# Editing an antibody Fv against a DUF1858 protein

The target is a DUF1858 domain-containing protein from Anaerolineales, and the sequence used may be just one domain of it. The site spans several helices and their adjoining loops, mixing hydrophobic and charged side chains.

Target: MIQPTITSEMTVFDVLDQVPGAIELFQQHGVNPTGECAFFTRQIRLKDTPERCHVVDLDKLILKLNVAIHEKDVADK

Starting Fv: VH: QVQLKESGPGLVAPSQSLSITCTVSGFSLSSSTMSWIRQPPGKGLEWLGVISGSGFIIYNSAFLSRLSISKDNSKSQVFLKMNSLQTDDTAIYYCVRPGGTSLGVWGAGTTVTVSS VL: DVLMTQTPLSLPVSLGDQASISCRSSQSLLYVRGIYLLEWYLQKPGQSPQLLIYKASNRASGVPDRFSGSGSGTDFTLKINRVEAEDLGLYYCFQSAHPPFTFGGGTKLEIK

The predicted pose of the binder on its target:
């Protein structure tokens, strides 16, 4: 399989900018990226969010983010 | 009730270091972001830096070489240290607990004067 | 660094006047999904600053509805419909969209 579009090396801000519904997906995983964590989203990568932003189940979050961006790609045709 | 109290040295000679302690109550530092801001006399506000509940720090780049922010969660204290003070570092220094993306609750501030 | 330019520096008014304060940034303050990380603060004499408006247009808890914020991109405005004596003081805009976070230079709202 081709590498997923959203990887753990991306910053939280880049994910929020690219993925439709990402704010809600982060909220389902324990963090509001438009709240207090917004100070740090340009600095923190997804892989660091369990420690830095208390994200729960990061692997599942990344899967959901990749599903969401794929659905956008299909819809844009 | 959320409370923030800064305690600092008052008067400091040029070229020496500043240490300020912010003591908080009514919330846990391990789950809250804290920011430091200063206000020189008769002038505007200047953001110095921010520390997350987990201890991640962003500094204002203008102060990066001489500014240090740290905390002790068990003592409910946040610390500001600034080296190489000059007279234009004279200011009121505030600790601030943000609310969401805002600079929410501010301490009363502590005045630091840098003078010979 | 994002430069925040406030105008005017001093705004003399009579009580009951409408007041308008401008804040312009050197870069867009857009964060995500139409959210602008721009805030307004009032500092009354001898007090710490108090939050009035967050995310460009939302009034903070306890702030009277005579205060309103508007704007997008790089151009933001705070309006006070009918100035009261308690509204006098120094007004600051603040951006938290791009570290290092920066304040405007301030606007003094004062009696004519």
């Amino acid at each position: 399989m081709i590498q997923p579009t959203i990887t753990s090396e991306m910053t939280v801000f880049d994910v929020l900018d690219q993925v439709p519904g990402a704010i809600e997906l982060f909220q389902q995983h324990g963090v509001n990226p438009t709240g207090e964590c917004a100070f740090f989203t340009r600095q923190i990568r997804l892989k660091d969010t369990p420690e830095r932003c208390h994200v729960v189940d990061l692997d599942k979050l990344i899967l959901k983010l990749n599903v969401a961006i794929h659905e956008k790609d299909v819809a844009d045709k | 009730q959320v409370q923030l109290k800064e305690s600092g040295p008052g008067l400091v000679a040029p070229s020496q270091s500043l240490s300020i302690t912010c003591t908080v109550s009514g919330f846990s530092l391990s789950s809250s972001t804290m920011s430091w801001i200063r206000q020189p006399p008769g002038k505007g506000l200047e953001w110095l830096g921010v520390i997350s509940g987990s201890g991640f720090i962003i500094y204002n780049s203008a102060f990066l070489s001489r500014l240090s922010i740290s905390k002790d969660n068990s003592k409910s204290q946040v610390f500001l240290k600034m080296n190489s003070l000059q007279t234009d570092d004279t200011a009121i220094y505030y600790c601030v607990r943000p609310g969401g993306t805002s600079l929410g609750v501010w301490g009363a501030g502590t005045t630091v004067t840098v003078s010979s | 660094d994002v430069l925040m330019t406030q105008t005017p520096l001093s705004l003399p008014v009579s009580l009951g006047d409408q007041a308008s304060i401008s804040c312009r940034s050197s870069q867009s303050l857009l964060y995500v999904r139409g959210i602008y990380l721009l805030e307004w603060y009032l500092q009354k004499p001898g007090q710490s600053p108090q939050l009035l408006i967050y995310k460009a247009s939302n009034r903070a808890s306890g702030v009277p509805d005579r205060f309103s914020g508007s704007g997008s991109g790089t151009d933001f405005t705070l309006k006070i419909n009918r100035v009261e004596a308690e509204d006098l003081g120094l007004y600051y805009c603040f951006q938290s969209a791009h570290p290092p976070f920066t304040f405007g230079g301030g606007t003094k709202l004062e009696i004519k």

Binder residues are marked HC (heavy chain) or LC (light chain), and unmarked residues are the target's. Numbering is sequential along each chain. Every structure and outcome here is computed, and nothing has been measured. Each candidate is built on and compared with the template, the best design up to that point.

## Candidate 1

The variant with HC T101->Y and LC Y31->F is predicted to bind far less well than the template. LC Y31, in CDR-L1, lies against F13, T34 and A38 and hydrogen-bonds to T41 and the P33 backbone. Phenylalanine keeps the ring but lacks the hydroxyl, while HC Y101 brings bulk beside G35. Either could be costly, and the model settles on no reliable pose.

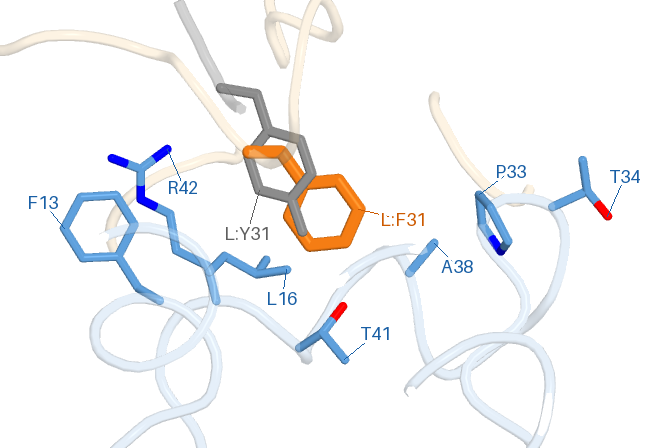
LC Y31->F near F13, P33, T34 and T41, with the old side chain gray, the new one orange and target residues blue. Each close-up shows one of several predicted models, with close polar atoms joined by dashes; only those that persist from model to model count as bonds in the text.

## Candidate 2

With HC V50->T, LC R33->F and LC L37->V in place, the predicted hold loosens sharply. LC R33 rests on I23 and forms a salt bridge with E24, which phenylalanine cannot do. HC T50 puts a hydroxyl where valine met F40, and LC L37 only grazed A38. The new contacts are uncertain, but lost charge pairing is one plausible cause.

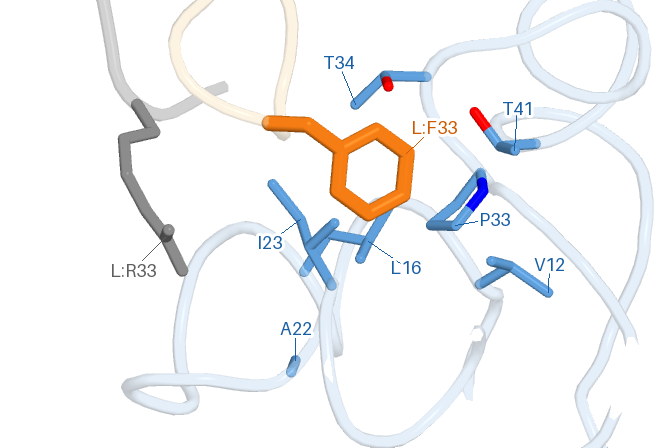
LC R33->F laid onto the template's pose, near L16, A22 and I23.

## Candidate 3

With LC Y31->D and LC F101->L, the modelled complex seems much more loosely bound. Two aromatic rings go at once, one from beside F13 and the other from F39. No dependable pose emerges, though a short, charged aspartate looks ill suited to the tyrosine's partly hydrophobic niche.

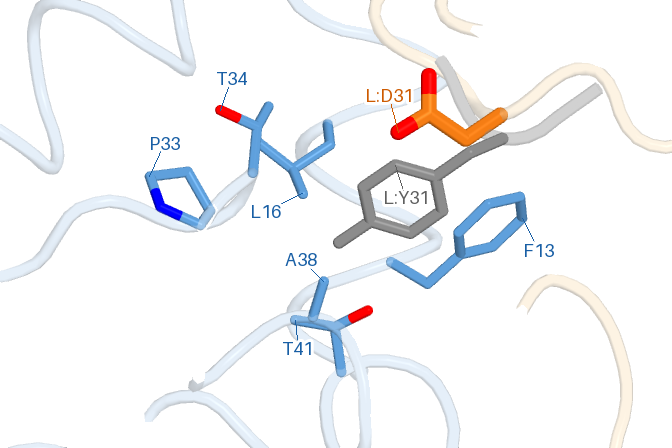
LC Y31->D laid onto the template's pose, near F13, P33, A38 and T41.

## Candidate 4

Under HC T101->Q and LC R33->Y, predicted affinity goes down. Tyrosine can donate a hydrogen bond but offers E24 no positive charge, and glutamine is longer than the threonine that sat against G35. The variant's placement is too uncertain to show which matters.

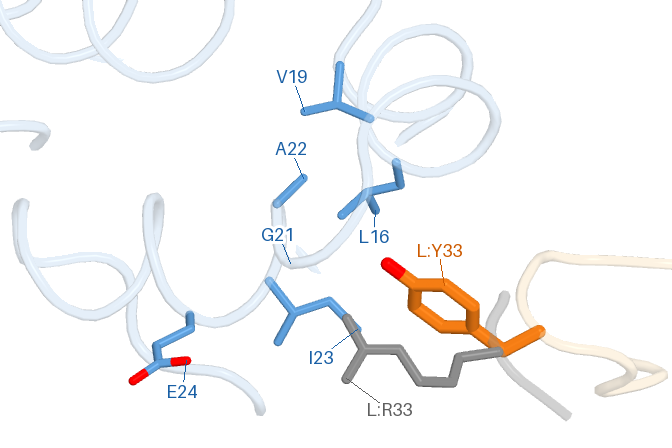
LC R33->Y near L16, I23 and E24.

## Candidate 5

The variant combining LC Y31->V, LC V32->M and LC A97->Y falls far short of the template in predicted binding. Valine cannot reproduce the hydrogen bonds of LC Y31, and methionine lengthens the side chain facing F13 and L16. LC A97 binds R42 through its backbone, which a tyrosine could in principle still do. Without a trustworthy pose, the effects cannot be separated.

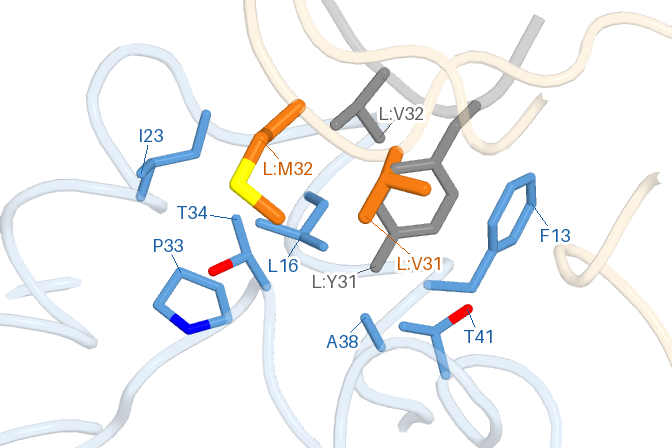
LC Y31->V and LC V32->M near F13, L16, T34 and T41.

## Candidate 6

Given HC S52->R, HC S102->A and LC I35->L, the binder's grip is expected to weaken greatly. The small HC S52 sits against F40, and an arginine there might crowd the ring or repel the target's R52. The other edits are subtler, at a light touch on F39 and a contact with T34 respectively. The model cannot place this variant with confidence.

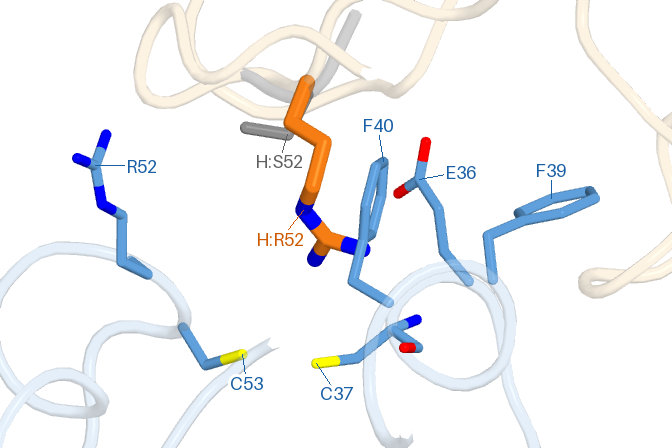
HC S52->R laid onto the template's pose, near E36, F40 and the target's R52.

## Candidate 7

With HC F56->D, HC I58->W and HC P98->F, the complex is predicted to be more loosely bound. HC F56 spans F40, Q43, I44 and R52. Aspartate might pair with R52 but cannot cover that surface. The other edits put large rings where compact residues met F40 and Q43 (HC I58) and F39 (HC P98). Poor fit is a reasonable guess, though the pose is unresolved.

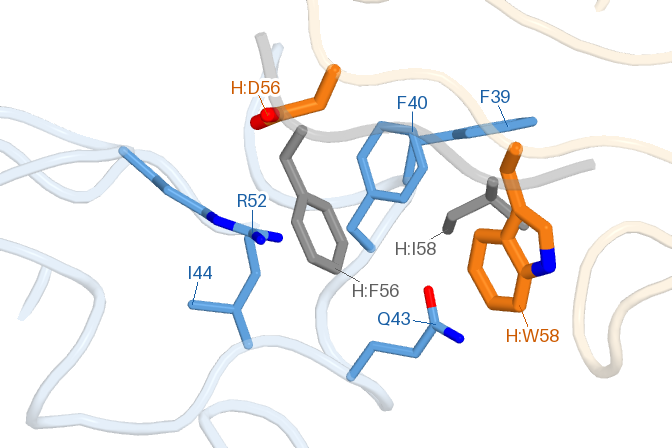
HC F56->D and HC I58->W near F40, Q43, I44 and R52.

## Candidate 8

Under HC S32->K, HC T101->L and LC V32->K, computed affinity drops. LC V32 gives F13 and L16 a nonpolar partner, so a charge may be unwelcome there. HC S32 only brushed E36, and leucine enlarges the residue beside G35. No firm pose shows whether either lysine finds an acidic partner.

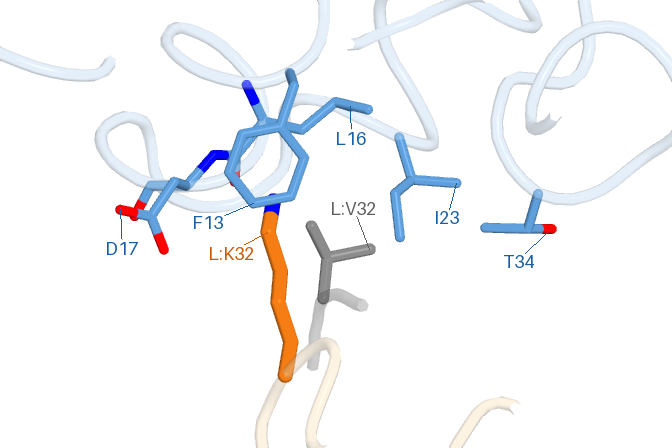
LC V32->K laid onto the template's pose, near F13, L16 and D17.

## Candidate 9

The variant bearing LC L30->E, LC K55->S and LC A97->Q is predicted to underperform the template by a wide margin. LC K55 hydrogen-bonds to the T34 backbone, and serine is probably too short to reach. The other edits lie by R42, which LC L30 skims and LC A97 binds through its main chain. The geometry is unclear, and a glutamate near R42 evidently does not rescue the set.

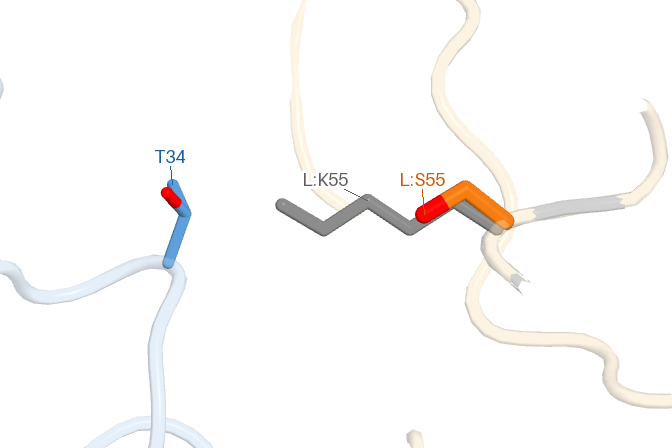
LC K55->S laid onto the template's pose, near T34.

## Candidate 10

Once LC R33->G and LC I35->M are present, the modelled hold slackens severely. Glycine gives up both the I23 contact and the E24 salt bridge, and may make CDR-L1 floppier. Methionine replaces a branched side chain against T34 with a flexible one. Both explanations are inferences, since no convincing pose is found.

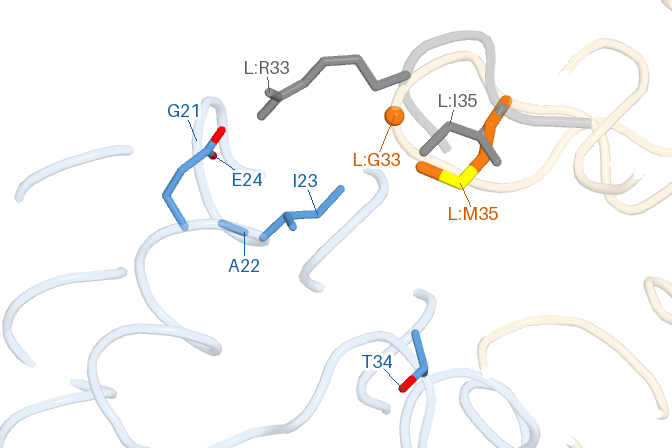
LC R33->G and LC I35->M near I23, E24 and T34.

## Candidate 11

With HC S32->R and LC V32->G, the computed complex seems less tightly bound. Glycine leaves no side chain to meet F13 and L16, and any attraction between the new arginine and E36 appears insufficient to compensate. Where this variant sits remains uncertain.

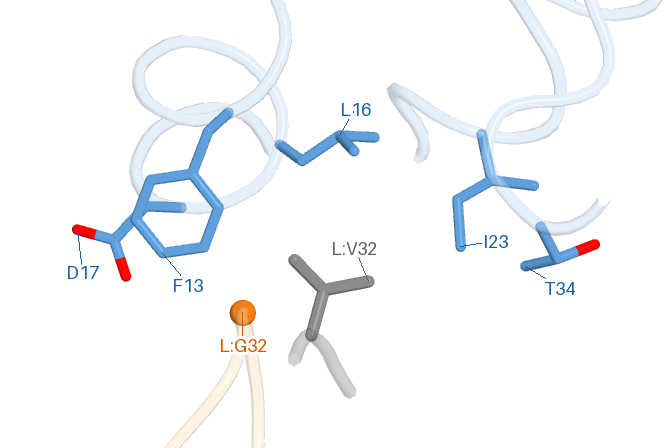
LC V32->G near F13, L16 and I23.

## Candidate 12

Under HC G100->Y, LC Y31->H and LC S96->W, predicted affinity falls steeply. Histidine is aromatic and polar, but lacks tyrosine's reach toward P33 and T41. HC G100 skirts G35, E36 and F39, and LC S96 lies against F39, so two big rings may overfill that region. There is no reliable pose to check this against.

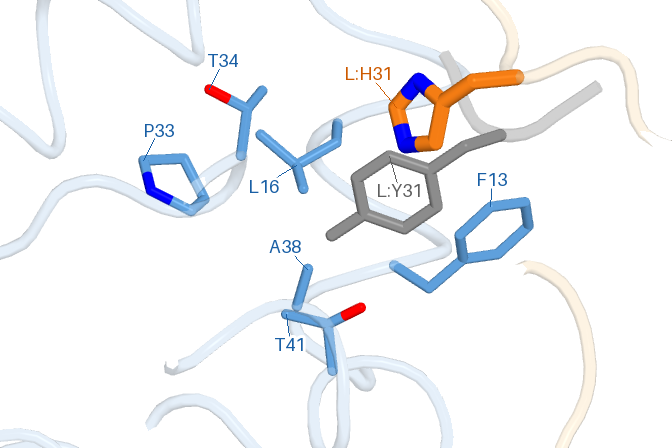
LC Y31->H laid onto the template's pose, near F13, P33 and T41.

## Candidate 13

The variant with LC Y31->N, LC S96->R and LC F101->L trails the template badly in predicted binding. Asparagine can hydrogen-bond, but has neither tyrosine's length nor its flat face. Meanwhile F39 loses an aromatic neighbour and is offered a long, charged one. Both patches probably suffer, although the new contacts are undetermined.

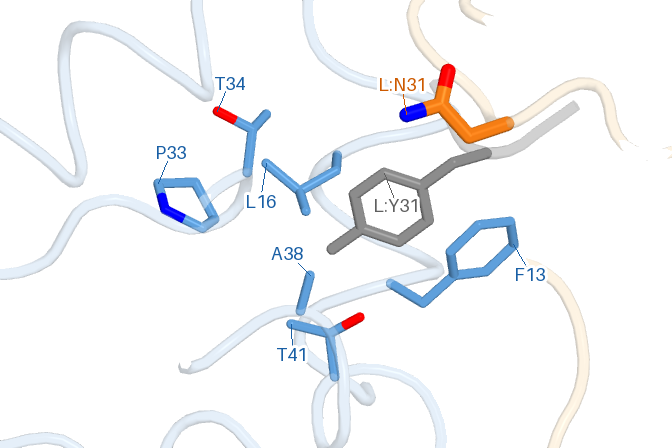
LC Y31->N laid onto the template's pose, near F13, T34, A38 and T41.

## Candidate 14

Provided HC I51->F and HC I58->L are present, the hold is predicted to tighten. Leucine meets F40 and Q43 just as isoleucine did, and HC residue 51 stays at the fringe of F40. These contacts do not explain the gain, which might reflect a subtle reshaping of CDR-H2. Both edits enter the template.

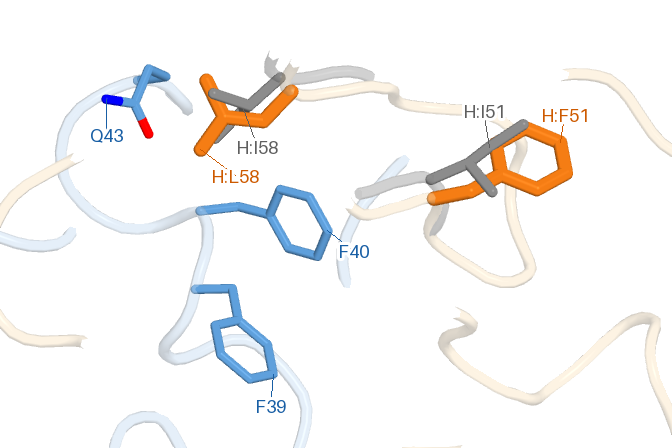
HC I58->L and HC I51->F near F39, F40 and Q43.

## Candidate 15

With HC T33->V, HC F56->S and HC S102->M, the modelled complex seems looser than the new template. HC S56 still touches F40 and gains a hydrogen bond to R52, but leaves Q43 and I44. Nearby, HC S54 loses its hydrogen bonds to the E51 and R52 backbones, and HC L58 comes off F40.

HC V33 keeps the threonine's contacts with F39 and F40, and HC M102 now reaches G35, A38 and F39. Contacts also appear at E36, L16 and P20. The weakened CDR-H2 patch seems to outweigh these additions.

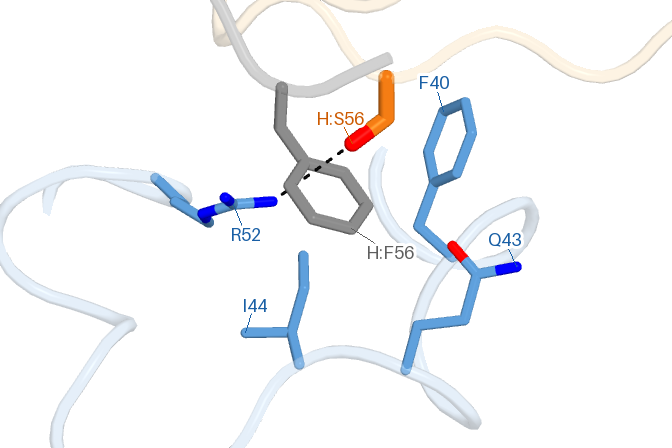
HC F56->S near F40, Q43, I44 and R52.

## Candidate 16

Under HC V50->I, HC S52->N and LC H98->Y, predicted affinity goes up. HC I50 keeps F39 and F40 covered with a slightly larger side chain. HC N52 stays against F40 and adds a hydrogen bond to the backbone of the target's R52, while LC Y98 turns a glancing contact with R42 into real packing.

Elsewhere, HC S54 gains a main-chain hydrogen bond to R52 and loses its bond to E51, HC T101 settles against G35, and HC T33 leaves F39. Adding contacts while keeping F40 covered plausibly explains the gain, though no single edit can be credited. All three are carried forward.

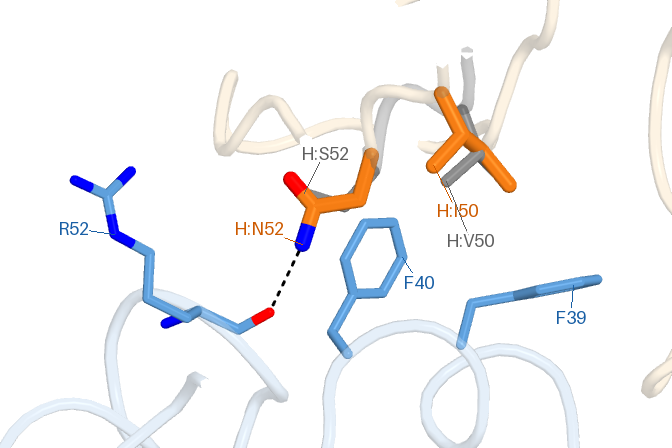
HC V50->I and HC S52->N near F39, F40 and the target's R52.

## Candidate 17

The variant with HC G99->K, HC G100->D and HC S102->A is predicted to bind better than the template. HC K99 just reaches E36, where glycine made no lasting contact. HC D100 preserves the backbone-to-backbone hydrogen bond with E36, and HC A102 grazes F39 as serine did.

So little contact changes that the cause is unclear, though replacing two glycines may steady CDR-H3. HC S102->A also appeared in candidate 6, so that loss probably came from its companions. All three edits join the template.

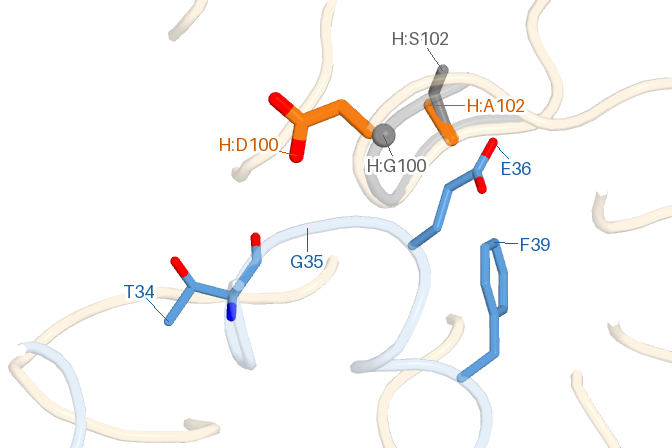
HC G100->D and HC S102->A near G35, E36 and F39.

## Candidate 18

With HC P98->I, HC T101->G and LC Y31->N present, the predicted hold becomes far weaker. CDR-H3 loses a rigid proline against F39 and the side chain against G35, while asparagine again stands in for the well-connected LC Y31. No credible pose results, so loop flexibility and lost contacts both remain possible causes.

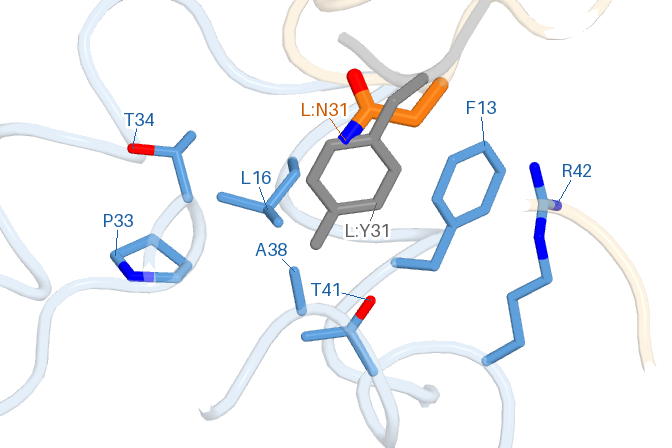
LC Y31->N laid onto the template's pose, near F13, P33, T34 and T41.

## The final design

Candidate 17 is the best overall. It carries HC V50->I, HC I51->F, HC S52->N, HC I58->L, HC G99->K, HC G100->D, HC S102->A and LC H98->Y. It is predicted to bind far better than the starting Fv, although its modelled interface is only moderately confident.

Final Fv: VH: QVQLKESGPGLVAPSQSLSITCTVSGFSLSSSTMSWIRQPPGKGLEWLGIFNGSGFILYNSAFLSRLSISKDNSKSQVFLKMNSLQTDDTAIYYCVRPKDTALGVWGAGTTVTVSS VL: DVLMTQTPLSLPVSLGDQASISCRSSQSLLYVRGIYLLEWYLQKPGQSPQLLIYKASNRASGVPDRFSGSGSGTDFTLKINRVEAEDLGLYYCFQSAYPPFTFGGGTKLEIK

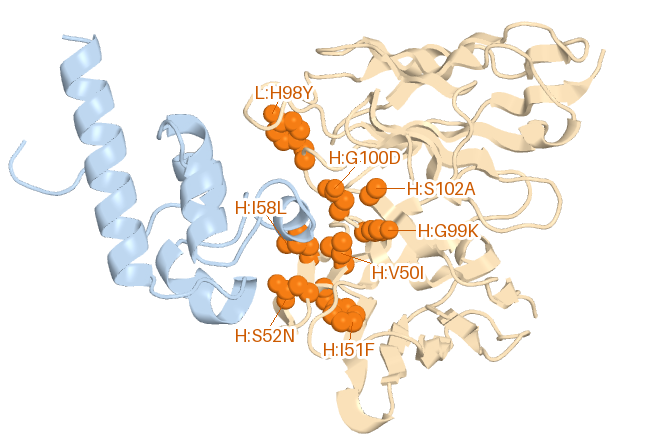
The whole final complex, with the target pale blue, the binder pale orange and side chains that differ from the start as orange spheres.

## What this target wants

The predictions favor nonpolar cover for F39 and F40. HC I50 meets both, HC P98 and LC F101 flank F39, and HC L58 and the aromatic HC F56 extend the cover from F40 toward Q43. At the edges, they favor a compact hydrogen-bonding residue such as HC N52 by the target's R52, a ring such as LC Y98 against R42, and backbone hydrogen bonds to E36 and R42.

On the other side, they favor leaving CDR-L1 intact. LC Y31 supplies both a ring and a hydroxyl, LC V32 a small hydrophobe for F13 and L16, and LC R33 a positive charge for E24. LC I35 and LC K55 hold T34. Every candidate that replaces LC Y31 is predicted to bind far worse.

The changes to avoid appear to be shrinking HC F56, removing the charge of LC R33, replacing HC T101 beside G35, and forcing bulky rings or arginines into small positions around F39 and F40. Since edits always come in groups, and most weaker variants lack a dependable pose, these preferences are inferences from recurring patterns.